# Shaping a nanobody against a viral glutaredoxin

A phenylalanine sits on a helix of the glutaredoxin from Barbavirus barba19A, offering an aromatic ring among charged neighbours. That helix and the nearby strands and loops form the site for this nanobody. Every structure and outcome here is a computer prediction, untested by experiment.

Target sequence: MMKVELYSASFCSNCDTLKKIFNEINIDYDIIDIDAQPELTQQNRIRSLPTTIITTENIRLVEVGCKNKVFWLDLFKELIKE

Starting nanobody: QVQLQESGGGLVQAGGSLRLSCAASGSIGRIIYTDWDRQAPGKQRELVATIFSSGNIYYADSVKGRFTISRDNAKNTVYLQMNSLKPEDTAVYYCNAAVFESSGYGGTYWGQGTQVTVSS

Predicted complex (target, then binder):
């Protein structure tokens, strides 16, 4: 139901940290490499890394930066209530 | 749609204080969270503080003990009280929020930023 897309690049250490967090909390996500998909990156106006886009039928959230584990747990908890 | 407006920025001496405001208006159903971020010239935007609808609050390590985020739900306004300011706090401060609109649509919204300059 929920689609999580993590915009990333190979040089981005904070992106690696965020991948680790998502794996620890068991979130399914797709990695979007900004060099491999520049048109999608431009269309979604990605201006810093990491950036996570969360989409459902009625939701589109854009989360900028490598926020910590408790932030993500709280966010996903709020999204599940919907 | 939802609009966010920051205010309260300015020039302040080191050791001083400022209070930033982020007022939300428009078709607001429920605010999930509000962030304050900052971006100094030549640097990436970084998270400063978050307040969730639950009341849970998170701070970046660099501001813990000096900055306080709070919320006035009657005014749909989030505040950032910044005490003991240092020159390295100089940046454009942005608020952003994840909001369920009155229509049921959920999205992320950003303000245009307010400049904070801390002189030594």

Residues are numbered sequentially along each chain, not by an antibody scheme. Each design adds swaps to the best one so far, the incumbent, and is judged against it.

## F52L + N56Q

Can I order F52L + N56Q without worrying about losing binding? No, predicted binding drops. In the binder's CDR2, Phe52 rests against the target's Phe71, Asp74, Leu75 and Glu78, while Asn56 hydrogen-bonds to that same Asp74. The variant cannot be placed reliably. A smaller side chain at 52 and a longer one at 56 may both fit the helix poorly.

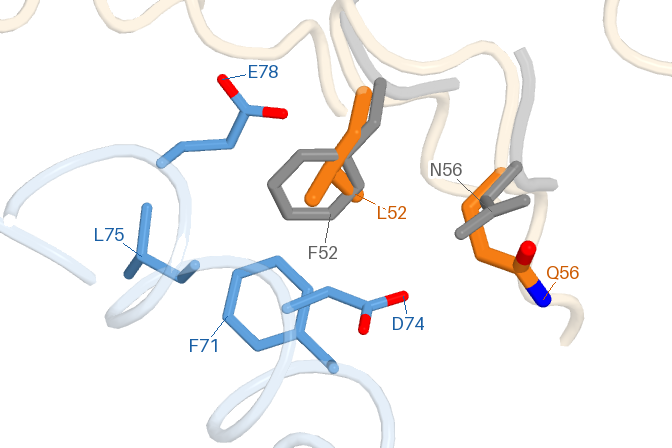
F52L + N56Q beside target Phe71, Asp74, Leu75 and Glu78, with old side chains gray, new ones orange and target residues blue. Dashes in these pictures mark polar contacts in a single prediction; a bond that most other predictions lack is treated as absent in the text.

## G29S + G107Q

Can G29S + G107Q be regarded as beneficial? Yes, predicted binding improves, making this the incumbent. Binder position 29 in CDR1 has no stable contact either way, and 107 in CDR3 still only grazes target Arg60 and Leu61. Binder Tyr105 newly reaches target Ile59, but the swapped residues' own contacts don't explain the gain.

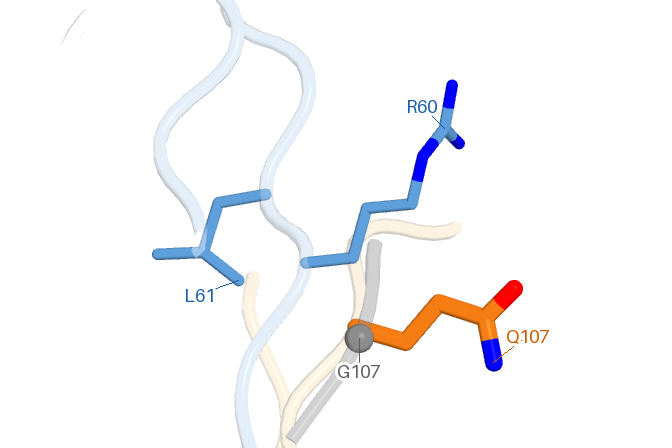
G107Q beside target Arg60 and Leu61.

## Y58H + T108N

How does binding shift with Y58H + T108N? It shifts upward in the prediction, and both swaps stay. In CDR2, His58 preserves tyrosine's contact with target Val70 and hydrogen bond to Asp74. In CDR3, Asn108 keeps threonine's hydrogen bond to the target's Val62 backbone and adds contact with Leu61, although binder Trp110 loses Val62. A better fit along the strand may help, but neither swap is tested alone.

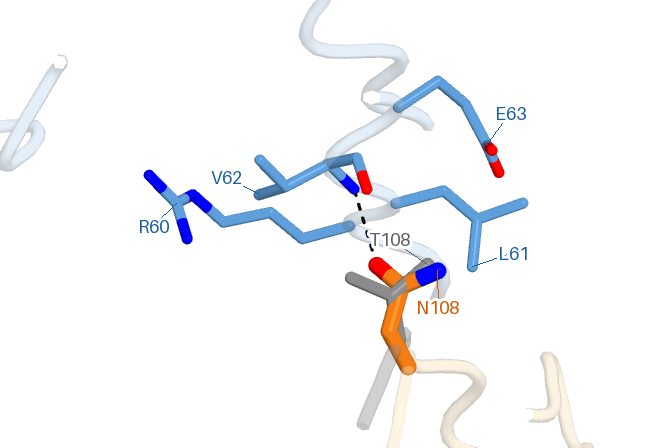
T108N beside target Arg60, Leu61, Val62 and Glu63.

## Y105R

Does binding rise after Y105R? No, it is predicted to fall sharply. The binder's Tyr105, in CDR3, lies against target Asn58 and Ile59, and with arginine no dependable complex emerges. A flexible, charged chain may be a poor substitute for the flat ring.

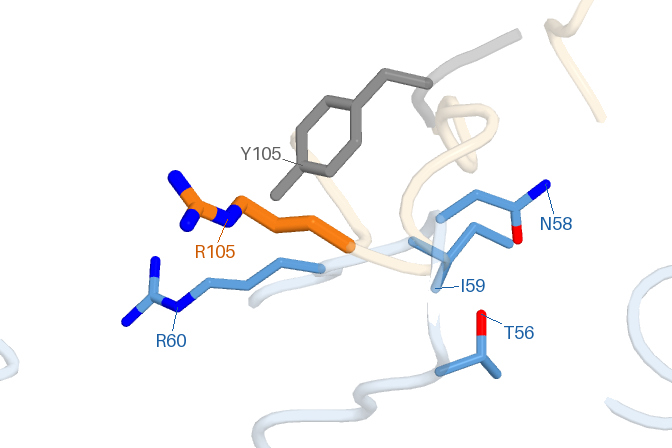
Y105R laid onto the earlier design's pose, beside target Thr56, Asn58, Ile59 and Arg60.

## Y33K + V99I

Is Y33K + V99I safe to order? Yes, binding is expected to improve, and this becomes the incumbent. In CDR1, Lys33 replaces tyrosine's hydrogen bond to target Glu63 with a salt bridge and still touches Phe71 and Leu75. Lysine's charged tip and hydrocarbon stem plausibly suit this mixed surface, despite the target's positive Lys67 nearby. Binder position 99 makes no lasting contact either way, though it could contribute indirectly.

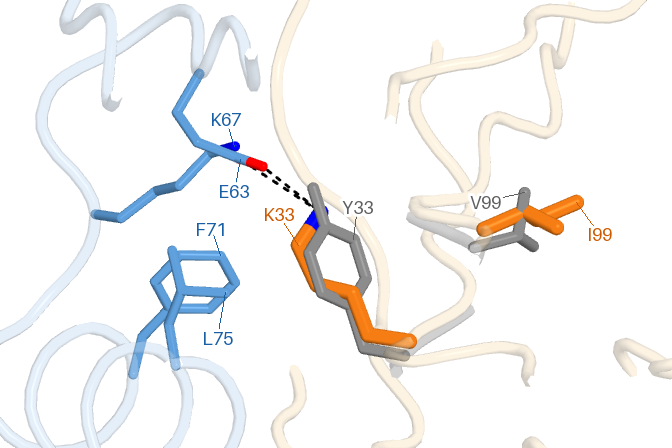
Y33K + V99I with target Glu63, Lys67, Phe71 and Leu75.

## H58Q + N108I

Does H58Q + N108I help engage the target? No, it is predicted to be strongly detrimental. Binder Gln58 retains histidine's contacts and adds hydrogen bonds to the helix backbone. Binder Ile108 touches target Leu61 but loses Val62. Its side chain cannot hydrogen-bond, making it the likelier cause.

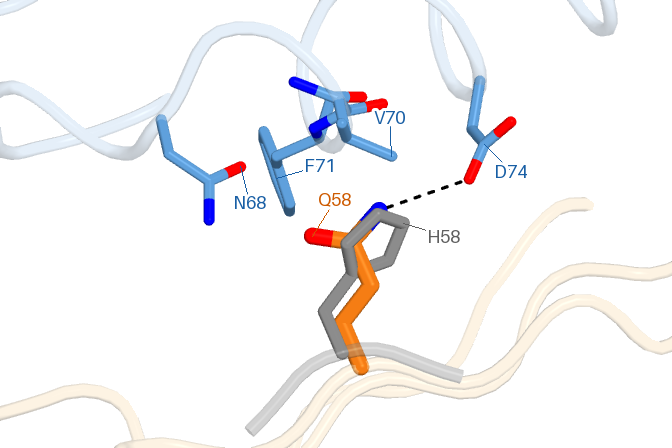
H58Q beside target Asn68, Val70, Phe71 and Asp74.

## Y105S + N108Y

Which way does Y105S + N108Y move binding? Predicted binding moves far downward. The binder's small Ser105 only skims target Asn58, where tyrosine rested. Binder Tyr108 trades the Val62 backbone bond for one to target Glu63, and binder Asp35 loses its salt bridge to target Lys67. Either swap could be responsible.

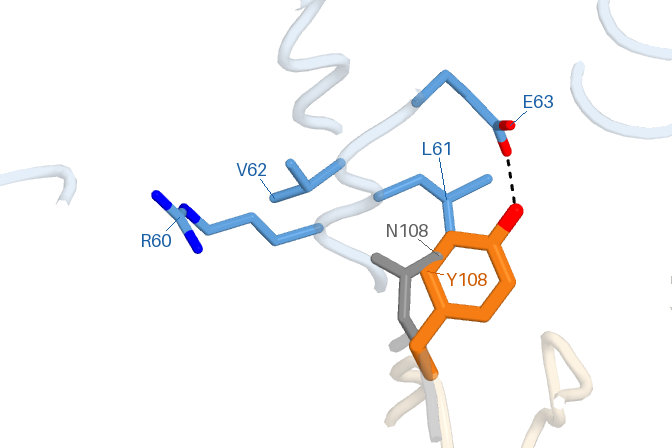
N108Y beside target Arg60, Leu61, Val62 and Glu63.

## N108F

Does binding rise with N108F alone? No, computed binding falls steeply. Binder Phe108 loses asparagine's backbone hydrogen bond and merely brushes target Arg60, Leu61 and Val62. The bridge from binder Asp35 to target Lys67 also goes. This single swap suggests that the position favors a compact polar group.

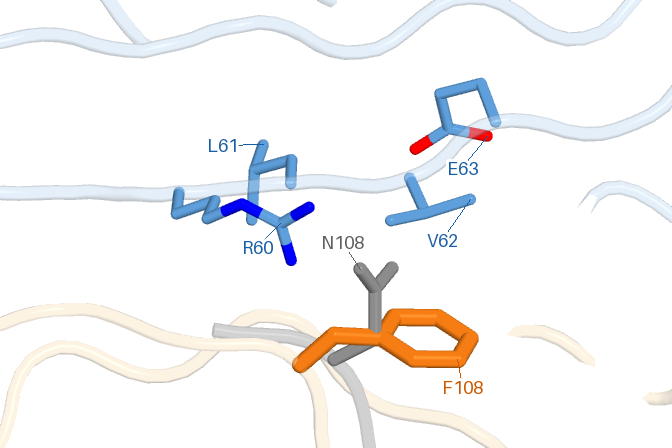
N108F beside target Arg60, Leu61, Val62 and Glu63.

## R30S + F100L

Can I order R30S + F100L without sacrificing binding? Yes, predicted binding holds about steady, so the incumbent stays. Binder Ser30 gives up arginine's salt bridge to target Glu78, and binder Leu100 loses the ring's close contact with target Ile59 and Glu82. Those interactions appear dispensable.

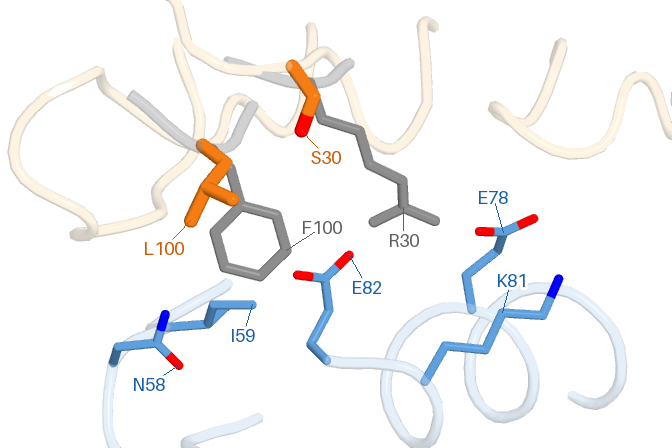
R30S + F100L with target Asn58, Ile59, Glu78, Lys81 and Glu82.

## F52L + N108R

Is F52L + N108R beneficial? No, the predicted loss is large. Binder Leu52 reaches the same helix residues as phenylalanine, but binder Lys33 loses touch with target Phe71 and Leu75. Binder Arg108 keeps only target Leu61, forfeiting the Val62 bond. Both the helix and strand contacts may suffer.

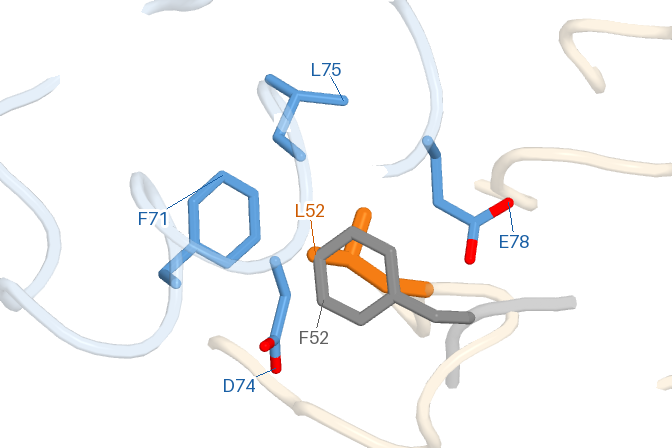
F52L beside target Phe71, Asp74, Leu75 and Glu78.

## S54K + F100Y

How does binding shift, if at all, with S54K + F100Y? It hardly shifts in the prediction, and neither swap is kept. In CDR2, Lys54 adds a salt bridge to target Glu82, while binder Tyr100 keeps target Ile59 and exchanges Glu82 for Asn58. Binder Asn56 loses its hydrogen bond to target Asp74, so gains and losses may cancel.

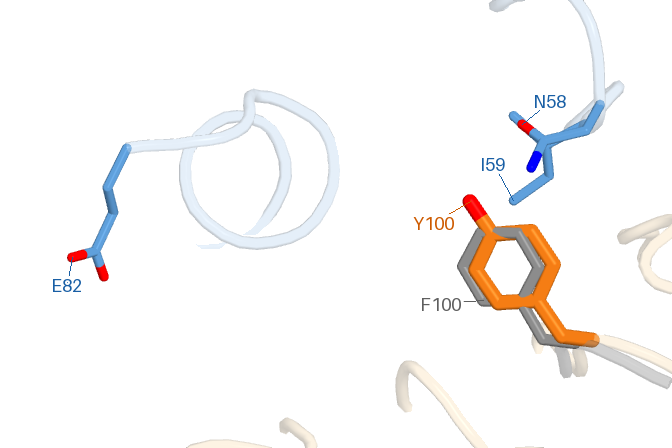
F100Y beside target Asn58, Ile59 and Glu82.

## D35H + F52I

Does D35H + F52I raise binding? No, modelled binding falls a long way. In CDR1, His35 removes a negative charge near target Glu63 but also the salt bridge to Lys67. Binder Ile52 keeps target Phe71 and Asp74 but loses Leu75. These losses may outweigh any relief from repulsion.

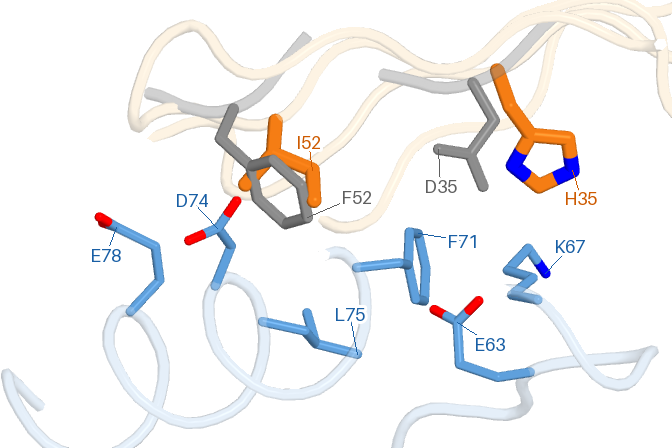
D35H + F52I with target Glu63, Lys67, Phe71, Asp74, Leu75 and Glu78.

## S53I

Can I order S53I without risking binding? Yes, binding is predicted to improve, giving a new incumbent. In CDR2, Ser53 scarcely reaches target Glu78, whereas isoleucine settles against it, probably along glutamate's hydrocarbon stem. The gain comes even though Glu78 loses its salt bridge to binder Arg30 and its hydrogen bond to the backbone of binder Ser54.

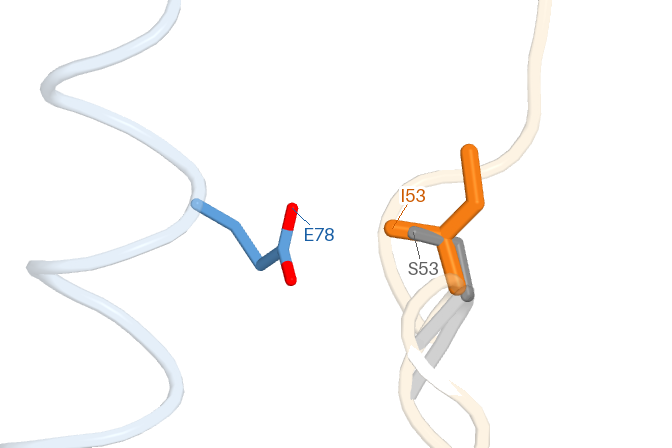
S53I beside target Glu78.

## F100S + G104R

Does F100S + G104R benefit engagement? No, it is predicted to be inconsequential, and the incumbent stands. Binder Ser100 replaces ring contacts to target Ile59 and Glu82 with a hydrogen bond to Glu82. Binder Arg104 loses glycine's backbone bond to target Asn58. New contacts from binder Tyr105 to target Thr56 and Glu57 may compensate.

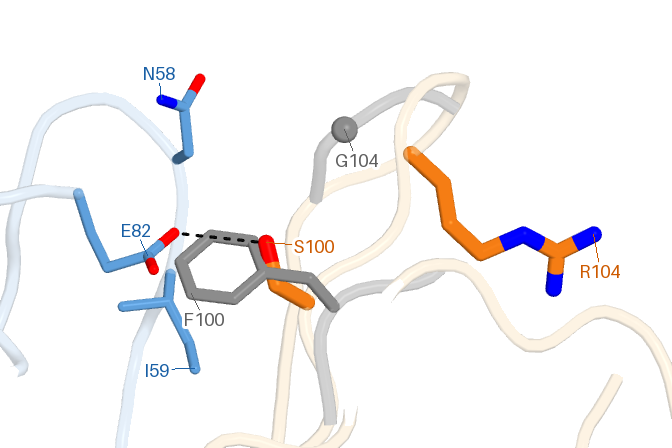
F100S + G104R with target Asn58, Ile59 and Glu82.

## K33F + F52I

Where does K33F + F52I take binding? Predicted binding goes sharply down. Binder Lys33 and Phe52 both cover target Phe71 and Leu75, and phenylalanine cannot reproduce lysine's salt bridge to Glu63. Disturbing that cluster is a plausible cause, though the variant's placement is too uncertain to show it.

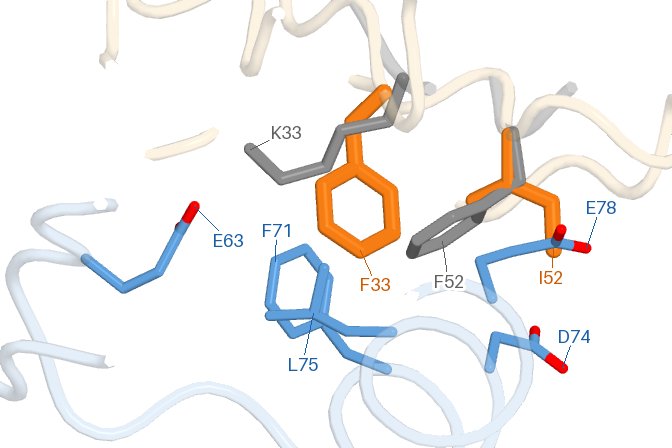
K33F + F52I laid onto the earlier design's pose, with target Glu63, Phe71, Asp74, Leu75 and Glu78.

## F52Y + I53P

Does binding climb after F52Y + I53P? No, it is predicted to fall heavily. Binder Tyr52 hydrogen-bonds to the backbone of target Phe71 and Leu75, but its packing shifts from Phe71 toward Glu78. Binder Pro53 still meets Glu78. The added hydroxyl may displace the ring, or proline may strain CDR2.

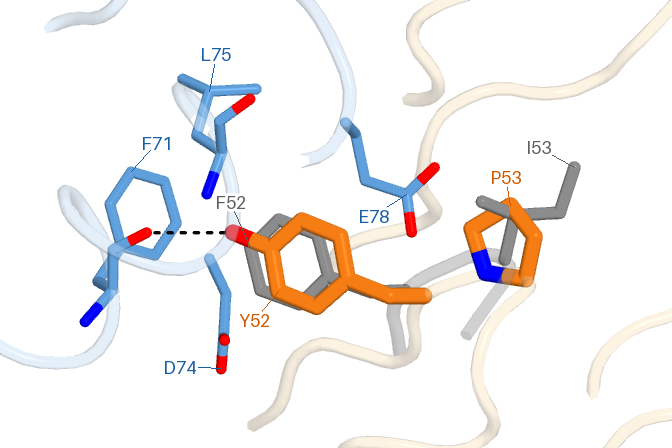
F52Y + I53P beside target Phe71, Asp74, Leu75 and Glu78.

## What this target wants

The best design carries G29S + Y33K + S53I + Y58H + V99I + G107Q + T108N. It has a confidently modelled interface and is predicted to bind far better than the start.

Final sequence: QVQLQESGGGLVQAGGSLRLSCAASGSISRIIKTDWDRQAPGKQRELVATIFISGNIHYADSVKGRFTISRDNAKNTVYLQMNSLKPEDTAVYYCNAAIFESSGYGQNYWGQGTQVTVSS

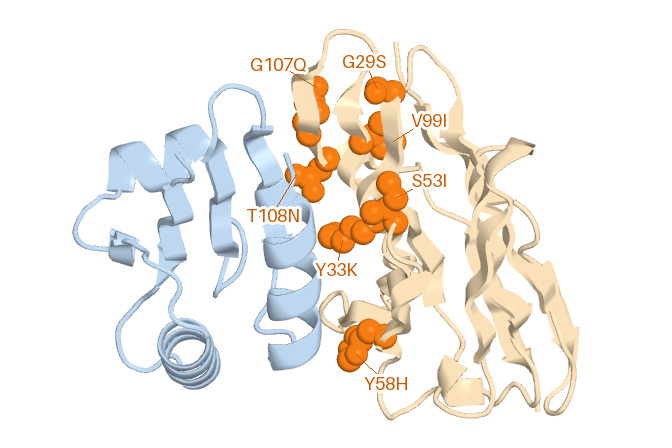
The final complex, with the target pale blue, the binder pale orange and changed side chains as orange spheres.

Around the target's helix, the predictions favor binder Phe52 and Lys33 covering Phe71 and Leu75, with the lysine also reaching target Glu63 on the strand. Every design replacing Phe52 fares worse, though each includes a second swap. Hydrophobic isoleucine at binder position 53 beats serine against target Glu78.

Along the strand, they favor a small polar residue such as asparagine at binder position 108, hydrogen-bonded to the target's Val62 backbone. Binder Gly106 pairs backbone to backbone with target Asn58 and Arg60, and the ring of binder Tyr105 seems worth keeping. Binder positions 30, 54, 100 and 104 look more tolerant.

The predictions argue against hydrophobic or bulky residues at binder position 108, against replacing the rings at 52 or 105, and against assuming that an extra salt bridge makes a better design.